Client: My target is the lysozyme inhibitor LprI-like N-terminal domain-containing protein from Acetobacter, possibly just one domain of it. Where does my antibody Fv sit on it?

Target sequence: MHLQQTVQNIQEKMPGSHLEQLQQMEKTWVLYKNSFCDAEYALYDGASGGPPAHFACLEALTRHHEDELKTTYGRYLD

Starting Fv: VH: EVQLVESGGGLVQPGGSLRLSCAASGYTISDALNNWVRQAPGKGLEWVGMIVDYLFYDRYNQKFKDRFTISVDKSKNTLYLQMNSLRAEDTAVYYCARFPLRRDDSEPDYWGQGTLVTVSS VL: DIQMTQSPSSLSASVGDRVTITCRASKTISNYLAWYQQKPGKAPKLLIYSASSLQSGVPSRFSGSGSGTDFTLTISSLQPEDFATYYCQQYNRTPYTFGQGTKVEIK

Structure prediction before any mutation:
Amino acid sequence: MHLQQTVQNIQEKMPGSHLEQLQQMEKTWVLYKNSFCDAEYALYDGASGGPPAHFACLEALTRHHEDELKTTYGRYLD
Amino acid sequence: EVQLVESGGGLVQPGGSLRLSCAASGYTISDALNNWVRQAPGKGLEWVGMIVDYLFYDRYNQKFKDRFTISVDKSKNTLYLQMNSLRAEDTAVYYCARFPLRRDDSEPDYWGQGTLVTVSS
Amino acid sequence: DIQMTQSPSSLSASVGDRVTITCRASKTISNYLAWYQQKPGKAPKLLIYSASSLQSGVPSRFSGSGSGTDFTLTISSLQPEDFATYYCQQYNRTPYTFGQGTKVEIK
Repeated sequence: MHLQQTVQNIQEKMPGSHLEQLQQMEKTWVLYKNSFCDAEYALYDGASGGPPAHFACLEALTRHHEDELKTTYGRYLD
Repeated sequence: EVQLVESGGGLVQPGGSLRLSCAASGYTISDALNNWVRQAPGKGLEWVGMIVDYLFYDRYNQKFKDRFTISVDKSKNTLYLQMNSLRAEDTAVYYCARFPLRRDDSEPDYWGQGTLVTVSS
Repeated sequence: DIQMTQSPSSLSASVGDRVTITCRASKTISNYLAWYQQKPGKAPKLLIYSASSLQSGVPSRFSGSGSGTDFTLTISSLQPEDFATYYCQQYNRTPYTFGQGTKVEIK
């Protein structure tokens, strides 16, 4: 899982005219992911898998997001 | 061997700013659960916040909201705590600490030695 | 926020005594509780994680018990090197929170 590197690679290669939209989308996605995984974790009130399950949610959404970026922005990746 | 070394503490006036550093060796700081914990003189431990850099996840003790920011510089394998609008009650030893992400195995905590921040006029 | 209340705030005991420290959470934290030992001028040292699991390298005289809201650290036979302040810490949810500490003094 390499989301940081994937985002950095895309930003280095894409036209500056589109960079602002990418950056705004990334900020929004981070807020969504963190809020979603916190909300999901709160449903179990510590009775689920605990911290491992919380971080697994964060990992899963981060992997899915990286896959979406590779599909959408693949033209900017080596 | 895992080591964490804090630096950047010192004397600062109220309203001032200070950036603390925590240099990590023996692990990749971006891949771990990294924390700042502080301890005022003669007082107990207080969690400041954490970052899991590779997951773009951070959380803060709400007491410090908007004044303190945690960040990672991957190229230097270093954790930072940027402290702004400092107050006398922020006087403390600041520790950086690496906790296991899942804490369901035998991975230990690692703590630095601490760095003293004194806020006084 | 989940508040952690330790008791007692301090105690004195002799070498060889059984020492019990309690920690109460304001909300259930399941078993996501750690116990730390801290000596003056040093960083905290993890003793117990997951309420009852002994950290590697920690003497077997230390044990932890409890789940939910009520937790106990026990030192079965106090040794001179156990003079320290002990903290419980919950890691069920952020903000992670510590108890106020229990200072253990050797008579």

Consultant: On a mostly helical surface and an adjoining loop. The structures here are modelled, so every binding effect is a prediction rather than a measurement. Antibody residues carry VH or VL, all others belong to the target, and numbering is sequential along each chain.

CDR-H2 lies against Gln4, Lys33, Asn34, Asp38 and the helix bearing Phe55, which CDR-H3 also reaches. VL meets Tyr41 and the stretch leading to Pro51.

Client: Is binding gained or reduced with VH Ser30→Val and VH Val52→Asp?

Consultant: Reduced, by prediction. Valine lacks the hydroxyl with which VH Ser30 hydrogen-bonds to Gln4, while VH position 52 makes no lasting target contact either way. The lost bond may matter, but the two edits cannot be separated. The starting design remains the current lead.

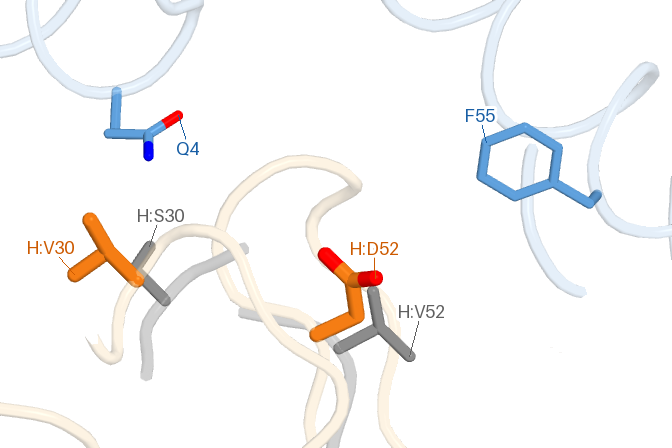
VH Ser30→Val and VH Val52→Asp with target Gln4 and Phe55, showing old side chains in gray, new ones in orange and target residues in blue. In every panel, a dashed line is a polar contact in that particular model; the discussion ignores those that don't recur across predictions.

Client: True or false: relative to the current lead, VH Tyr57→Asn would favor binding.

Consultant: False; predicted binding is far weaker. The tyrosine rests against Asn34, His54 and Leu58 and hydrogen-bonds to Asp38. Asparagine is probably too short for both jobs, though this variant cannot be placed reliably on the target.

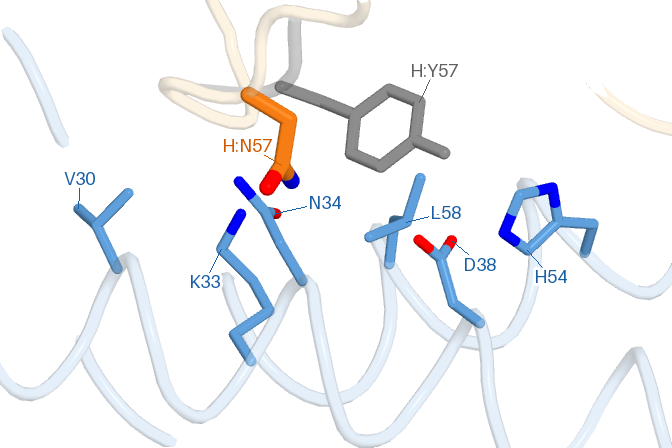
VH Tyr57→Asn, overlaid on the earlier pose, with target Asn34, Asp38, His54 and Leu58.

Client: Up, down or flat: binding after VH Arg102→Tyr, VL Tyr32→Phe and VL Asn92→Tyr?

Consultant: Flat, as modelled. VH position 102 trades a glancing contact with Pro52 for packing on Phe55. VL Phe32 loses a hydrogen bond to the Gly49 backbone but touches Ser48 and Pro51. VL Tyr92 adds packing on Tyr41, Gly46, Ala47 and Pro51, plus hydrogen bonds to the loop backbone. These contacts don't explain the lack of gain, and the variant is set aside.

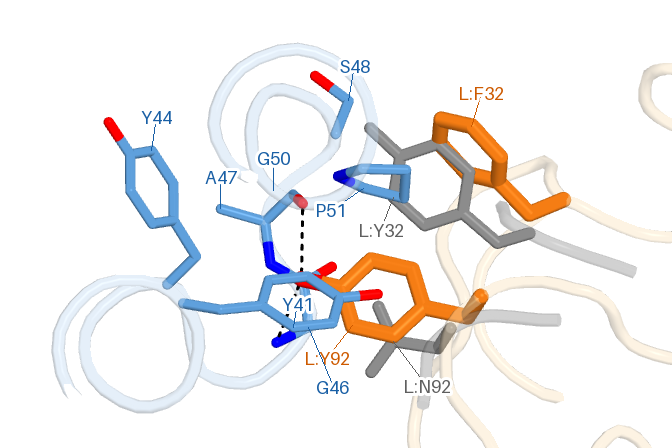
VL Asn92→Tyr and VL Tyr32→Phe with target Tyr41, Gly46, Ala47, Ser48 and Pro51.

Client: Does VH Arg102→Trp make the association less stable?

Consultant: No, it is predicted to become more stable. Where arginine only grazes Pro52, this CDR-H3 tryptophan lies against Pro51 and Pro52. Its broad aromatic face plausibly suits the nonpolar proline rings. This becomes the current lead.

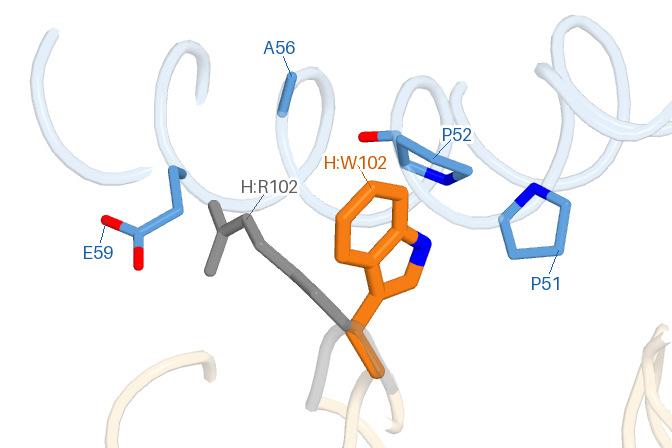
VH Arg102→Trp with target Pro51 and Pro52.

Client: Would a variant with VH Phe56→Glu and VL Ser30→Gly bind more weakly or more strongly?

Consultant: More weakly, the prediction suggests. VH Phe56 packs against Leu3, Gln4, Trp29 and Val30, and its backbone bonds to Lys33 and Asn34. Glutamate keeps only the Gln4 and Val30 contacts and brings negative charge near Glu26. VL Gly30 gives up packing on Ser48. Either edit could contribute, and neither is kept.

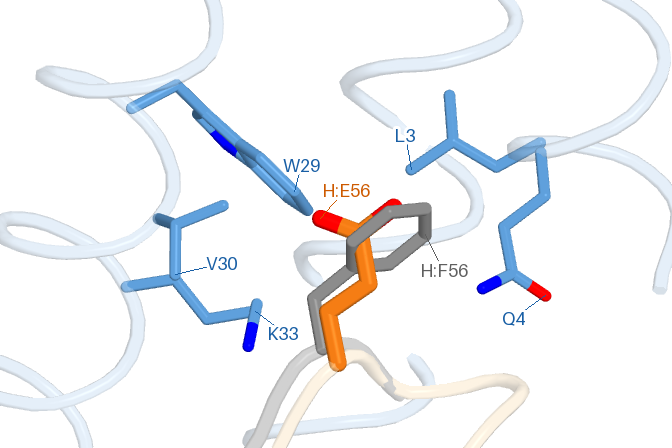
VH Phe56→Glu with target Leu3, Gln4, Trp29 and Val30.

Client: Is binding gained or reduced with VH Asp58→Gly, VL Thr28→Ser and VL Tyr32→Arg?

Consultant: Predicted binding is reduced. VL Arg32 exchanges the tyrosine's Ser48 contacts for hydrogen bonds to Tyr41 and the backbone of Gly46 and Ala47. VL position 28 leaves Gly46, VH position 58 loses a faint touch on Asn34, and VH Asp53 drops a bond to Gln4. The new bonds apparently don't offset the losses.

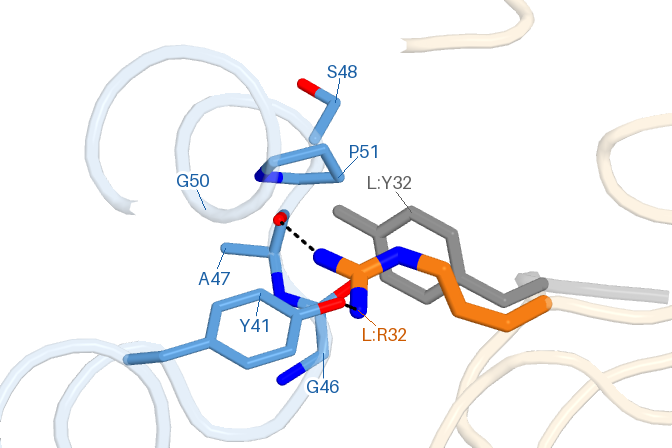
VL Tyr32→Arg, with the old binder overlaid on the new pose, beside target Tyr41, Gly46, Ala47 and Ser48.

Client: True or false: VH Phe56→Val with VL Asn92→Tyr would favor binding.

Consultant: True, as computed, and both enter the current lead. VH Val56 lets go of Leu3 and Trp29 but keeps Gln4, Val30 and its backbone bonds. VL Tyr92 retains asparagine's hydrogen bonds, adds one to the Ala47 backbone, and packs against Tyr41, Gly46 and Pro51. That wider coverage may help, though this pair cannot assign credit.

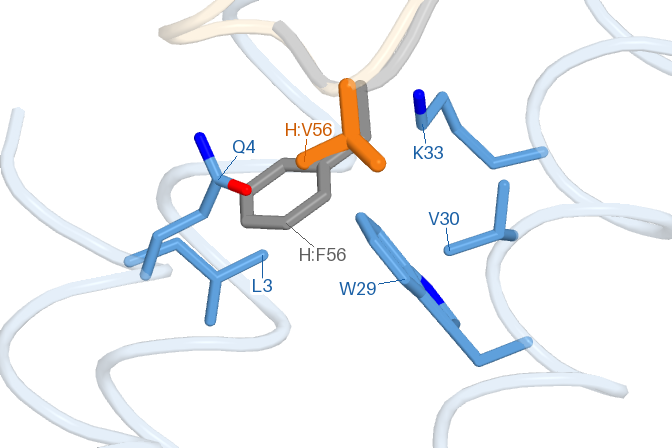
VH Phe56→Val with target Leu3, Gln4, Trp29 and Val30.

Client: Does binding go up, go down or stay flat after VL Arg93→Val?

Consultant: Down, in the prediction. Both side chains touch Tyr41 from CDR-L3, but only arginine hydrogen-bonds to its backbone. Valine's side chain has no donor, which probably accounts for the drop.

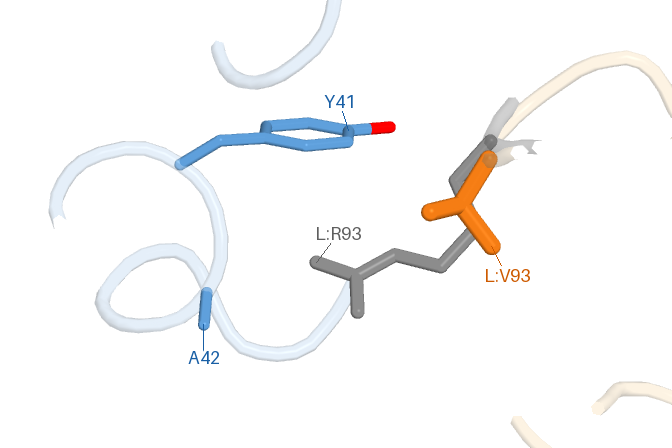
VL Arg93→Val with target Tyr41 and Ala42.

Client: Do VH Asn34→Ser, VL Tyr32→Phe and VL Arg93→Tyr make the association less stable?

Consultant: No, the modelled association is more stable, and all three join the current lead. VL Tyr93 leaves Tyr41 and hydrogen-bonds to the Gly46 backbone. VL Phe32 loses a bond to the Ser48 backbone but still packs against Ser48 and Pro51. VH position 34 has no lasting target contact before or after, while VH Tyr54 gains one with Phe55. Which edit helps is unresolved.

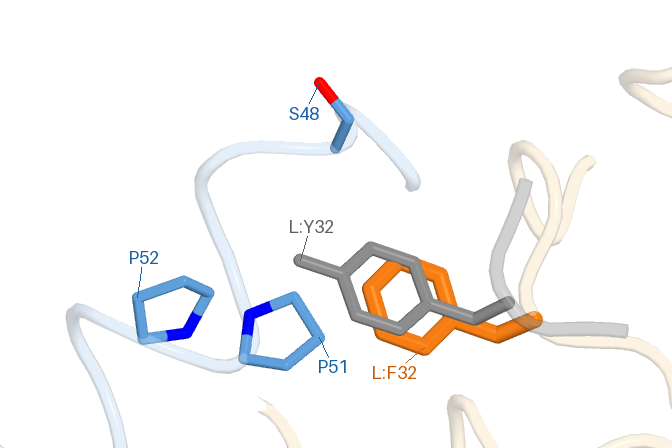
VL Tyr32→Phe with target Ser48, Pro51 and Pro52.

Client: Would the VH Tyr57→Asp variant be weaker than the current lead, or stronger?

Consultant: Far weaker, by prediction, with no dependable pose to inspect. Aspartate removes the ring that covers Asn34, His54 and Leu58, and its charge might repel Asp38, the tyrosine's hydrogen-bond partner. Since neutral asparagine also fares badly, losing the tyrosine is the likelier common cause.

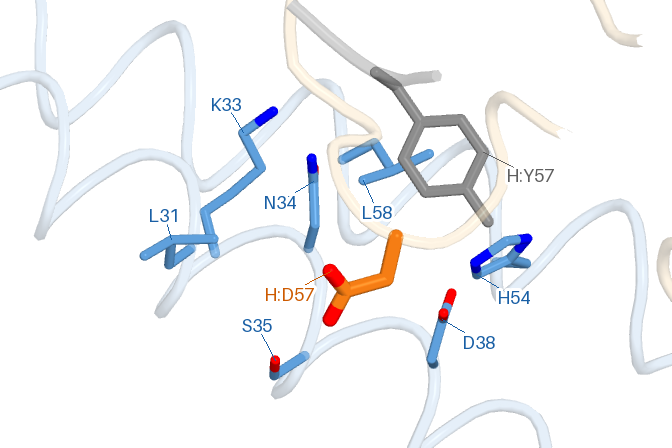
VH Tyr57→Asp, overlaid on the earlier pose, with target Asn34, Asp38, His54 and Leu58.

Client: Is binding gained or reduced with VH Leu101→Pro?

Consultant: Neither; expected binding is about the same. Proline gives up leucine's packing on Phe55, suggesting that this CDR-H3 contact is dispensable. The current lead keeps leucine.

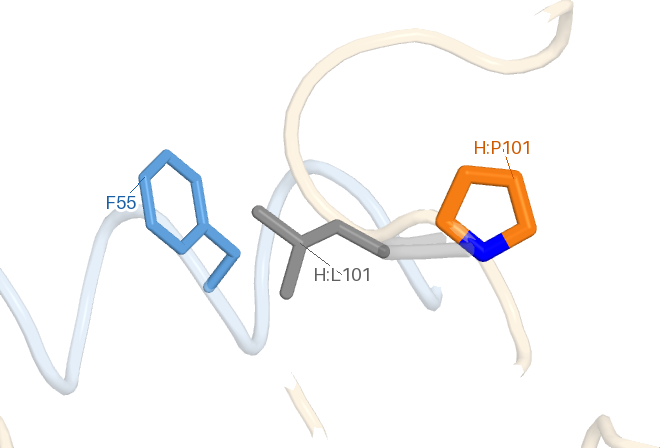
VH Leu101→Pro with target Phe55.

Client: True or false: reverting with VL Tyr92→Asn would favor binding.

Consultant: False; it is predicted to disfavor binding. Asparagine hydrogen-bonds to Tyr41 and the Gly46 backbone, but the ring's packing on Tyr41, Gly46, Ala47 and Pro51 disappears. This single edit isolates the tyrosine's value and suggests that polar contacts alone cannot replace it.

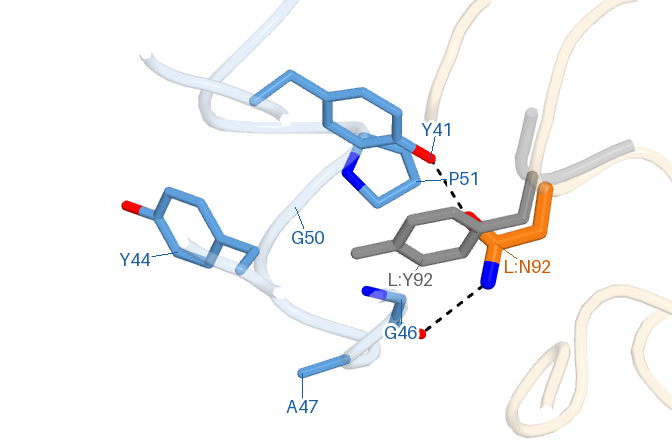
VL Tyr92→Asn with target Tyr41, Gly46, Ala47 and Pro51.

Client: Up, down or flat: binding after VH Trp102→Arg and VL Tyr93→Arg?

Consultant: Down, as computed. The tryptophan, now lying against Pro51 and Phe55, gives way to an arginine with no persistent contact. VL Arg93 swaps the Gly46 backbone bond for packing on Tyr41. The decline fits tryptophan's earlier benefit, though both edits may share in it.

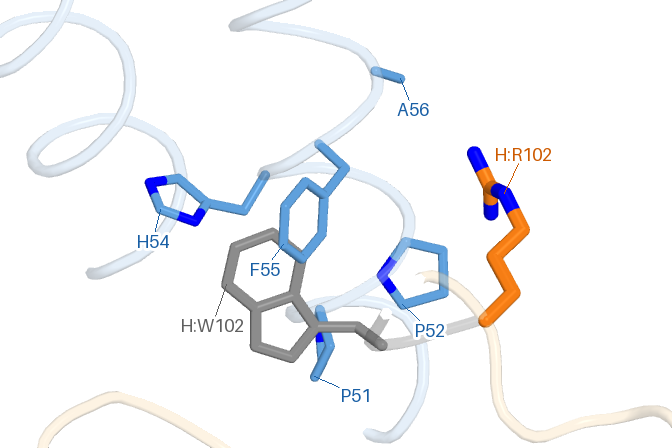
VH Trp102→Arg with target Pro51, Pro52 and Phe55.

Client: Do VH Leu101→Asp and VH Asp105→Pro make the association less stable?

Consultant: No, predicted stability is about the same, so the current lead stands. VH position 101 again loses Phe55 without evident cost, while VH Val52 picks up contact with that ring. VH position 105 stays off the target.

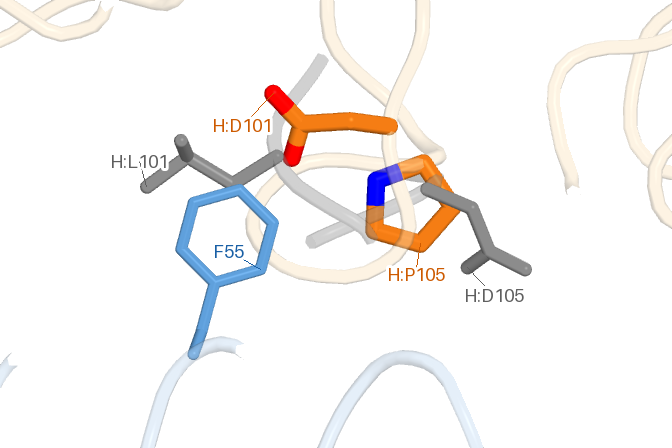
VH Leu101→Asp and VH Asp105→Pro with target Phe55.

Client: Would VH Asp105→Pro alone make binding weaker or stronger?

Consultant: Probably neither; the predictions are roughly equal. Neither side chain engages the target from this part of CDR-H3, which fits the result. Aspartate stays.

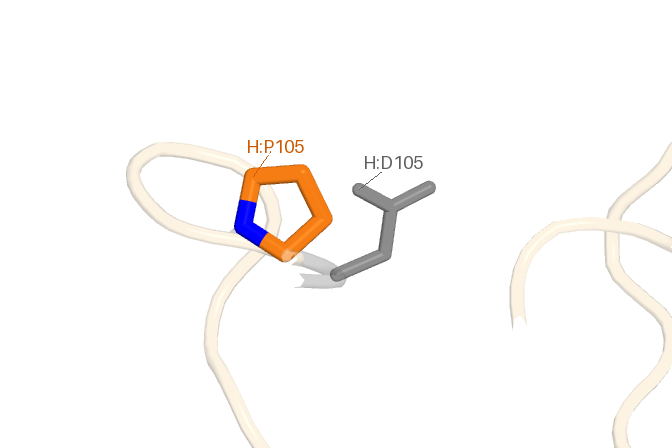
VH Asp105→Pro, with no target residue near enough to show.

Client: Is binding gained or reduced with VL Tyr92→Ser?

Consultant: Greatly reduced, as modelled. Serine keeps only its backbone bond to Tyr41, losing the ring's packing and the bond to Ala47. It also lacks asparagine's extra hydrogen bonds, which may explain the larger drop.

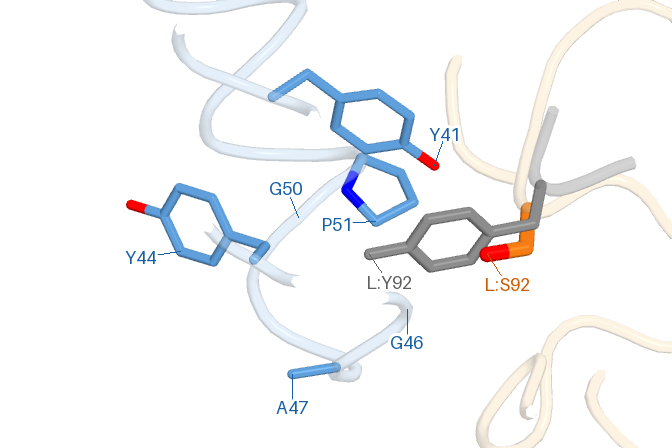
VL Tyr92→Ser with target Tyr41, Gly46, Ala47 and Pro51.

Client: Which design comes out best overall?

Consultant: The one carrying VH Asn34→Ser, VH Phe56→Val, VH Arg102→Trp, VL Tyr32→Phe, VL Asn92→Tyr and VL Arg93→Tyr. It is predicted to bind far better than the start, with a confidently modelled interface.

Its sequence: VH: EVQLVESGGGLVQPGGSLRLSCAASGYTISDALSNWVRQAPGKGLEWVGMIVDYLVYDRYNQKFKDRFTISVDKSKNTLYLQMNSLRAEDTAVYYCARFPLWRDDSEPDYWGQGTLVTVSS VL: DIQMTQSPSSLSASVGDRVTITCRASKTISNFLAWYQQKPGKAPKLLIYSASSLQSGVPSRFSGSGSGTDFTLTISSLQPEDFATYYCQQYYYTPYTFGQGTKVEIK

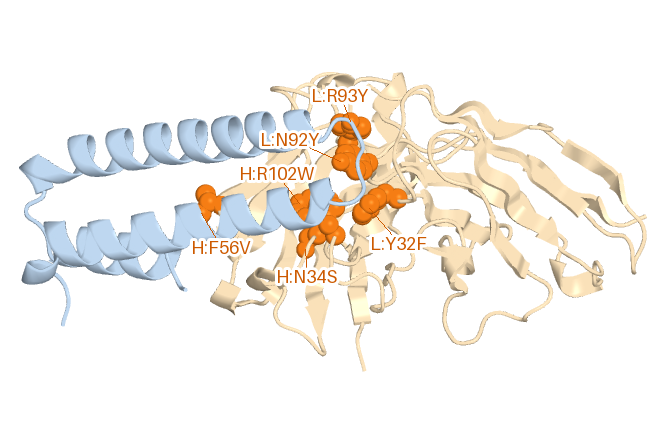
The whole final complex, with the target pale blue, the binder pale orange and side chains that differ from the start as orange spheres.

Client: What does this target want from a binder?

Consultant: The predictions favor aromatic side chains at three places. VH Tyr57 covers Asn34, His54 and Leu58 while bonding to Asp38, VH Trp102 lies over Pro51 and Phe55, and VL Tyr92 packs between Tyr41 and Pro51 while bonding to the loop backbone.

Around them, the favored design keeps CDR-H2's hydrogen bonds to Gln4, Lys33 and Asn34 and the salt bridge from VH Arg59 to Asp38. VL position 93 seems to prefer a hydrogen-bond donor. VH Val56 and VL Phe32 fit, though their support comes only from combined edits, and VH positions 101 and 105 tolerate the changes tried.

The predictions argue against small polar side chains at VH position 57 or VL position 92, arginine at VH position 102, valine at VL position 93 and, more tentatively, a negative charge at VH position 56, near the target's Glu26.